# Fitting a minibinder to the helices of a TetR family regulator

A surface built from helices presents a mixed chemical problem. At this site on a bacterial TetR family transcriptional regulator, aromatic and aliphatic side chains lie among glycines, alanines and charged residues. A binder has to cover the nonpolar parts while leaving the charges access to water or to a partner.

Target sequence: MTASTAGADADTTPPGWRRVDPPELSPILQAALEAFYDNGFHGTSVRQIAAKVGVTVPALYYHHKSKEGILLALLEYSTGDVLARAHAARAAAAGDPVTELANVIESIVLVMTGRVRLAAVEGEIRYASSENRLRYRVFRKGIEDLVLDIVQTGTATGVMHVSDVAETTRAVLAMCQSIPRWFHDDGPLTPQLVAEKYVDIALHTVGSLPRADSD

Starting minibinder, 66 residues: RRYTRSELIDEFHRLLKRLEKAKTPKEALRLISRFARKFRGFSSFASALVAMLGFQVRRRFRRRRR

All structures and binding effects described here were predicted computationally, and none was measured. Each variant was made from the best design so far, called the reference, and compared with it. Its changes were carried forward only if it became the new reference.

## The two contact helices

The first variant combined F12Y in binder helix 1 with A48R and Q56M in helix 3. F12 had rested against target V138 and F139, and A48 against target A84 and H87, while Q56 had grazed target D145. The result was a poorer predicted binder, with no reliable model of the complex. Arginine may have been too large for the alanine's place, although that change was not isolated.

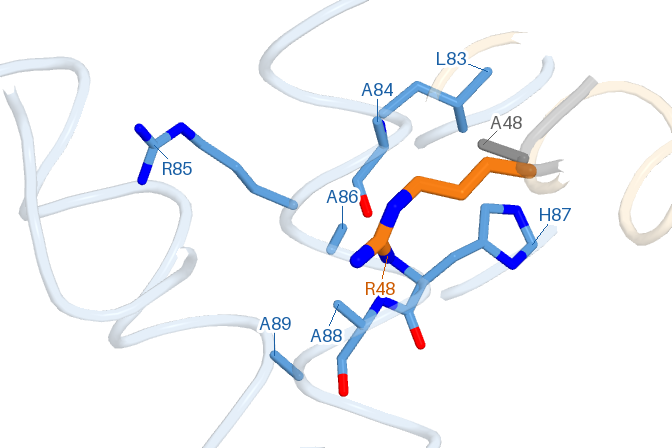
A48R overlaid on the reference pose near target A84 and H87, with the old side chain gray, the new one orange and target residues blue. The close-ups each come from a single predicted structure, whose polar contacts are dashed; only those that persist from model to model count as bonds in the text.

I9Y and D10Q altered helix 1, where I9 had contacted target E76 and F139 and D10 had formed a salt bridge with target R135. This was also a poorer predicted binder, and its placement was uncertain. Either the missing charge or the added bulk could have been responsible.

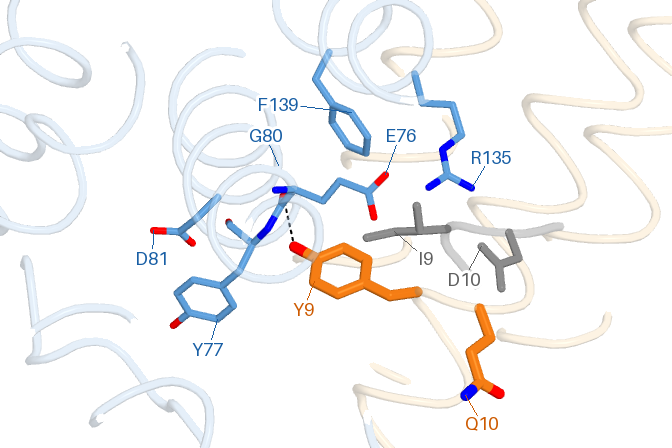
I9Y and D10Q with target E76, R135 and F139.

L16R, made alone, replaced a helix 1 leucine that lay against target V138. It gave a much better predicted binder, which became the reference. R16 still met V138, and binder Q56 gained a hydrogen bond to target D145. Arginine can pack through its hydrocarbon stem while its charged tip stays in water, which may have suited this position, but the contacts did not fully explain so large a gain.

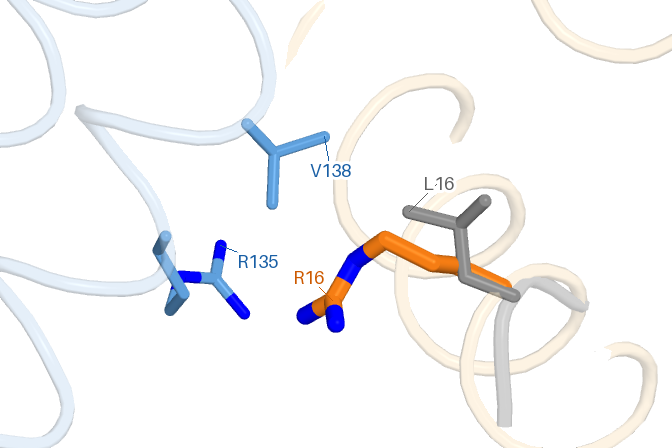
L16R beside target R135 and V138.

## Around target F139 and Y77

F12L, H13K and F45A came together. In helix 1, F12 had touched target V138 and F139, and H13 had hydrogen-bonded to target E76 while leaning on R135. From helix 3, F45 had covered target G80 and F139. The variant was a much poorer predicted binder and could not be placed with confidence. Removing several rings at once probably stripped away too much packing surface.

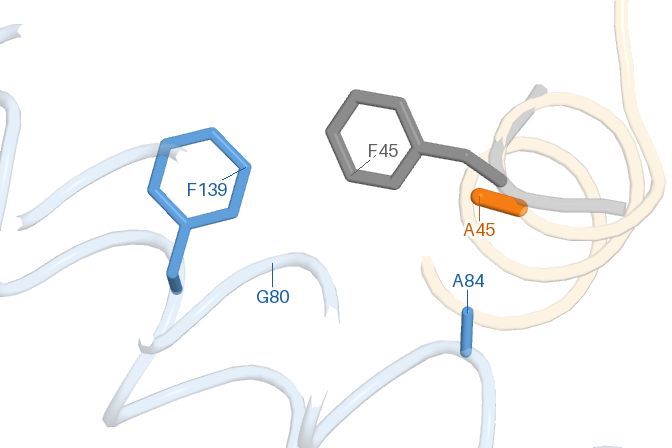
F45A overlaid on the reference pose, with target G80, A84 and F139.

The next changes were R5Y, A48K and F55T. R5, in helix 1, had lain against target Y77 and hydrogen-bonded to its backbone. In helix 3, A48 had met target L83, A84 and H87, and F55 had met target D145 and D149. A much poorer predicted binder resulted, without a dependable pose. Loss of the arginine's hydrogen bond and crowding by lysine were both plausible causes.

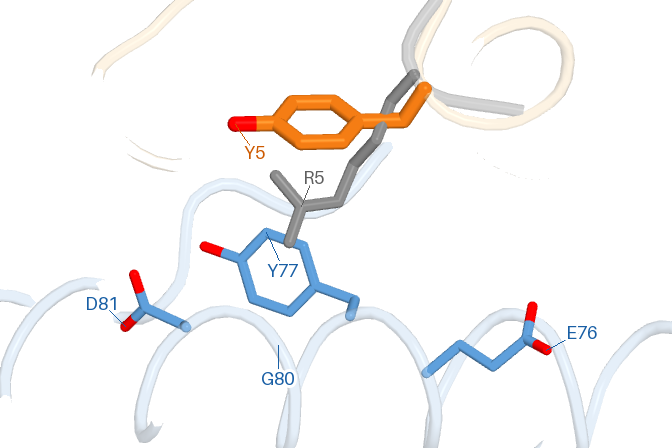
R5Y overlaid on the reference pose near target E76, Y77, G80 and D81.

Another variant carried R2K, H13F and S44V. Binder R2, in a loop, had made no lasting target contact, H13 had engaged target E76 and R135, and S44 in helix 3 had brushed target A84. This was a better predicted binder, and all three changes were kept. F13 gave up the hydrogen bond to E76 and packed against target R135, V138 and F139. V44 settled onto target A84 as binder A48 lost that contact, and K2 remained unengaged. Added nonpolar contact was the likely benefit, though no single change could be credited.

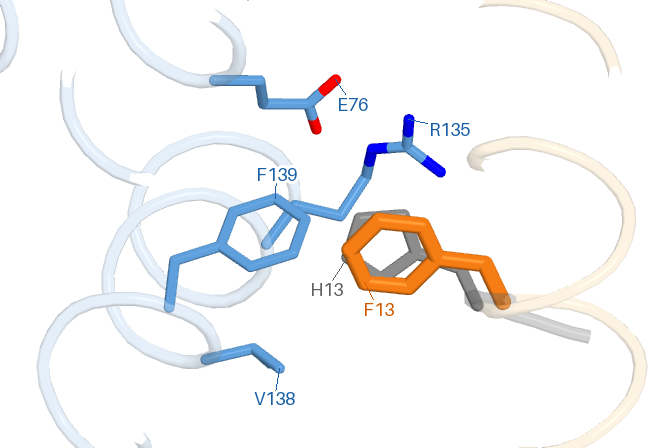
H13F among target E76, R135, V138 and F139.

## The amino-terminal end of helix 1

R5N, I9Y and F12L ran along one face of helix 1. R5 had held target Y77, I9 had touched target E76, and F12 had adjoined target V138 and F139. Together the changes made a much poorer predicted binder. No trustworthy complex emerged, and their effects could not be separated.

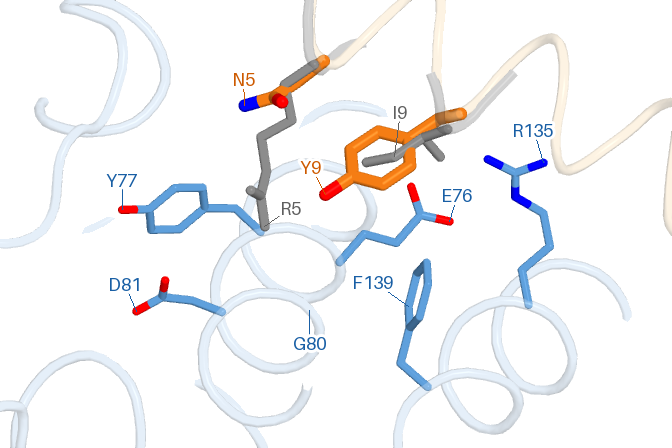
I9Y and R5N overlaid on the reference pose, with target E76, Y77 and F139.

R5F changed only the arginine that met the side chain or backbone of target Y77. It too was a much poorer predicted binder, with an unresolved pose. Phenylalanine offers packing surface but has neither a charge nor a side-chain hydrogen-bond donor, which suggested that the arginine's polar end mattered.

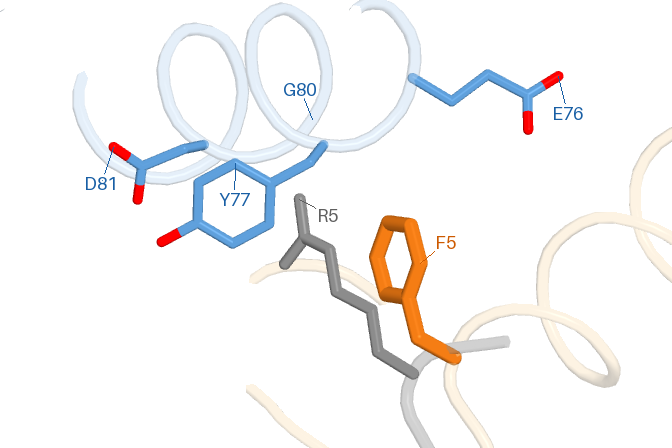
R5F beside target Y77 and its neighbors E76, G80 and D81.

R5N was then paired with I9L, at the positions facing target Y77 and E76 respectively. Again the design was a much poorer predicted binder whose contacts could not be assigned. Asparagine can donate a hydrogen bond but may have been too short to reach the target backbone. A cost from I9L remained possible.

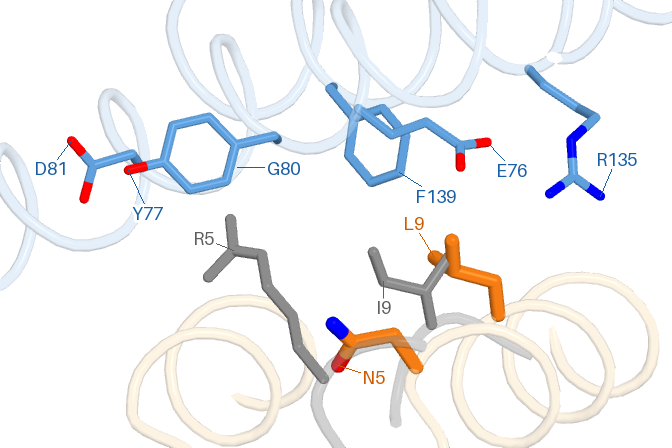
I9L and R5N with target E76, Y77 and F139.

## Helix 3 and target H87

F45L, A48S and F55Y all fell in helix 3. F45 had contacted target G80, A84 and F139; A48, target L83 and H87; and F55, target D145 and D149. The combination was a poorer predicted binder. Y55 kept the same partners, but L45 retained only G80 and S48 only H87, while binder F12 lost target F139. Thinner packing probably accounted for the decline.

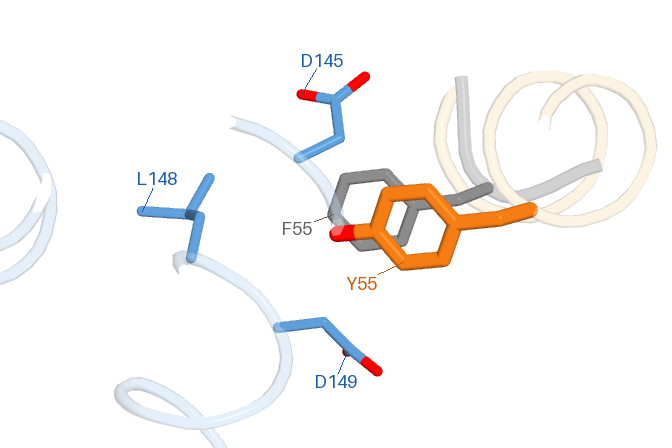
F55Y near target D145, L148 and D149.

A48H alone replaced the alanine lying against target L83 and H87. This single change produced a much poorer predicted binder, with no well-defined pose. The simplest inference was that a ring did not fit where a methyl group had.

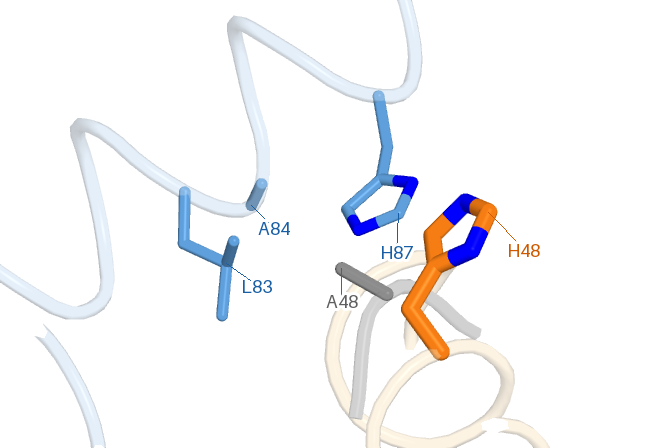
A48H with target L83, A84 and H87.

A48E changed the same alanine, alongside R59Y farther down helix 3, where the arginine had only skimmed target L148 and Q152. The pair yielded a much poorer predicted binder of uncertain orientation. Forcing a larger, charged group against the target helix was a likely cost, though R59Y may have contributed.

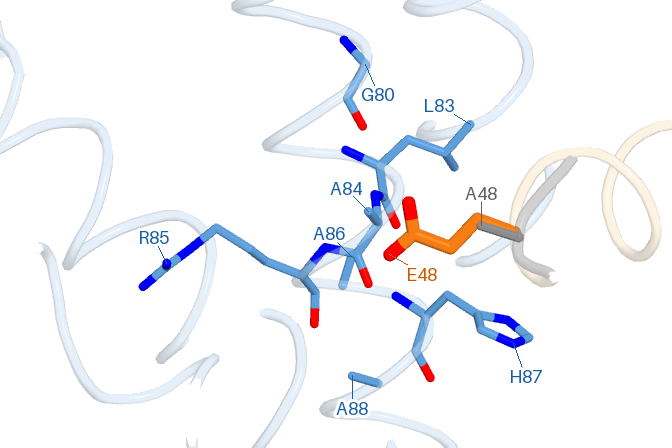
A48E overlaid on the reference pose, with target G80, L83, A84 and H87.

A48E next appeared with R16M and Q56Y. Besides the alanine's contacts with target L83 and H87, R16 had touched target V138 and Q56 had hydrogen-bonded to target D145. This was likewise a much poorer predicted binder, lacking a credible complex. Crowding at position 48 could again have played a part, as could losing the previously favorable R16.

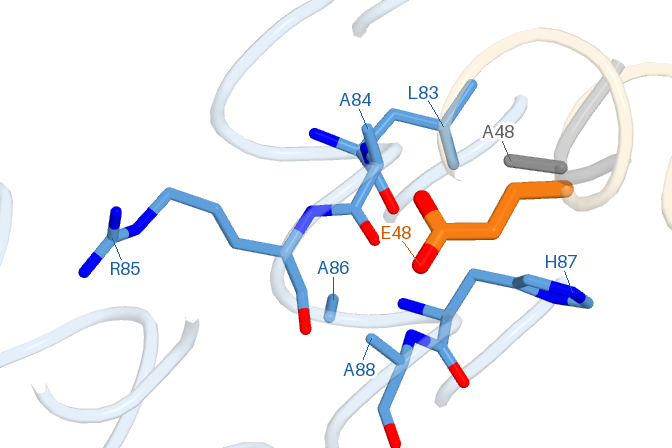
A48E overlaid on the reference pose beside target L83 through A88.

F45L, A48G and M52Y followed. F45 had spanned target G80, A84 and F139, A48 had met target L83 and H87, and M52 in helix 3 had lain over target G142. The variant was a better predicted binder and became the reference.

The binder shifted, and Y52 reached target L83 and H87 as well as G142, while L45 and G48 made only glancing contacts. Binder V44 moved from target A84 to target G16 and R85, and binder A51 gained target H87. Binder F12 lost target V138, and binder L49 lost target F139. Glycine may have allowed the helix to reseat as tyrosine took over the alanine's former partners, but the individual contributions were not isolated.

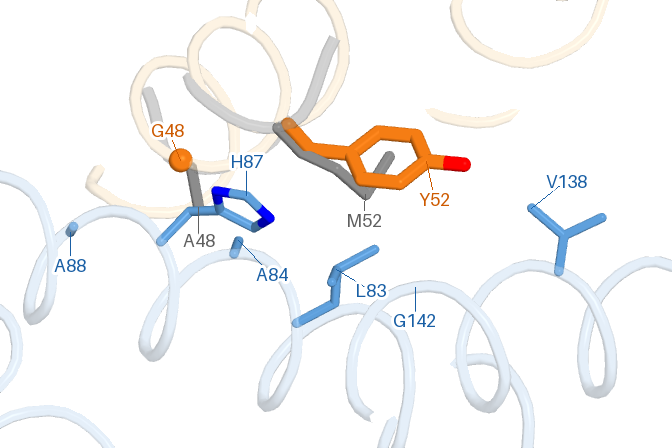
M52Y and A48G near target L83, H87 and G142, with the earlier binder overlaid on the new pose.

S43G and A51G removed two small side chains. S43, in a binder loop, had no persistent target partner, whereas A51 in helix 3 had pressed on target H87. A better predicted binder resulted, and both changes were retained. G43 stayed free of steady contact, and G51 only grazed H87. Removing the methyl group may have eased a tight fit, although the contacts offered no clear explanation.

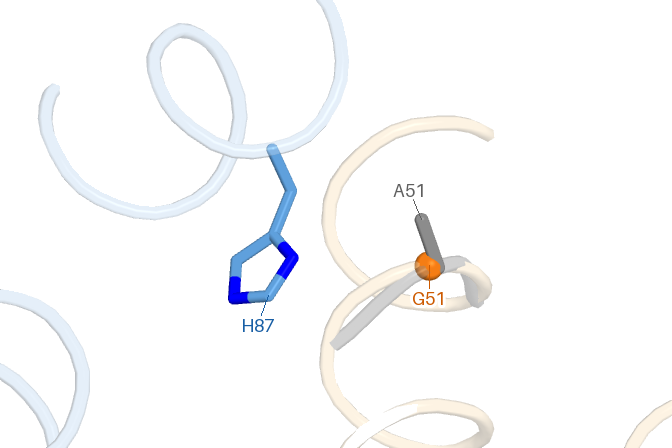
A51G beside target H87.

## The target helix bearing F139 and D145

F12W, F13I and R59N were made together. F12 had touched target F139, F13 had covered target R135, V138 and F139, and R59 by now formed a salt bridge with target D145. The outcome was a much poorer predicted binder that could not be reliably positioned. Disturbed aromatic packing, the lost charge pair, or both could have been the cause.

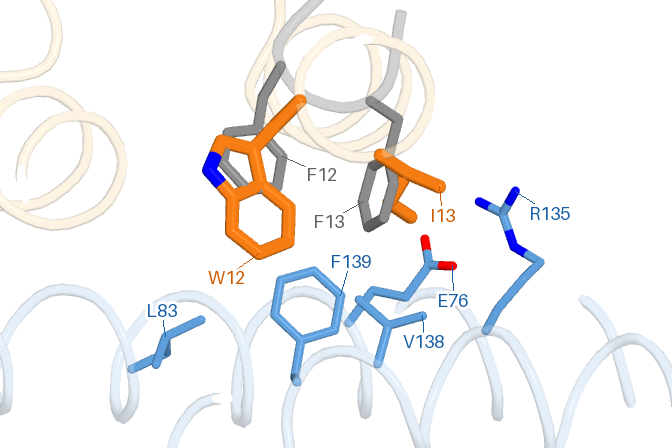
F13I and F12W with target R135, V138 and F139.

## What the site favors

The best design carried R2K, H13F, L16R, S43G, S44V, F45L, A48G, A51G and M52Y. It was a much better predicted binder than the starting design, with a confidently modelled interface.

Final sequence: RKYTRSELIDEFFRLRKRLEKAKTPKEALRLISRFARKFRGFGVLASGLVGYLGFQVRRRFRRRRR

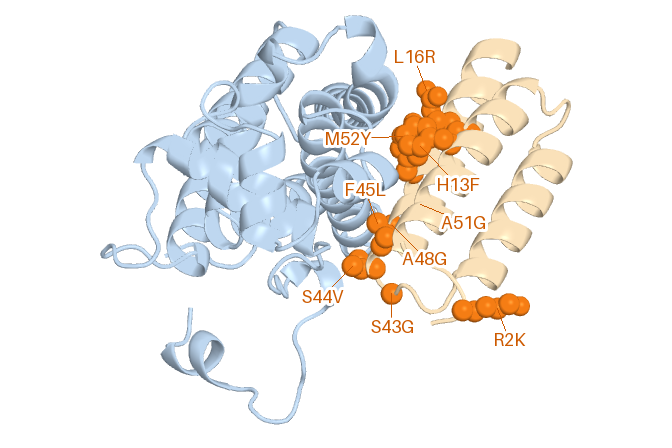
The whole final complex, with the target pale blue, the binder pale orange and side chains that differ from the start as orange spheres.

On binder helix 1, the predictions favored arginine at position 5, hydrogen-bonded to the backbone of target Y77, and at position 16, against target V138. Both preferences were supported by single changes. Between them, binder I9, F12 and F13 formed a nonpolar cluster around target F139, and binder D10 paired with target R135.

On helix 3, the predictions favored glycine at positions 48 and 51 near target H87, with valine at 44 and tyrosine at 52, although these arrived in combinations. Binder L49 covered target A84, and binder F55 lay against target H87, D145, L146 and D149. Binder R59 and R62 formed salt bridges with target D145 and D149 respectively.

The predictions argued against replacing binder R5 or enlarging position 48 and, less directly, against altering binder F12. Overall, they favored an aromatic center, minimal side chains where the helices approached closely, and complementary charges at the margins.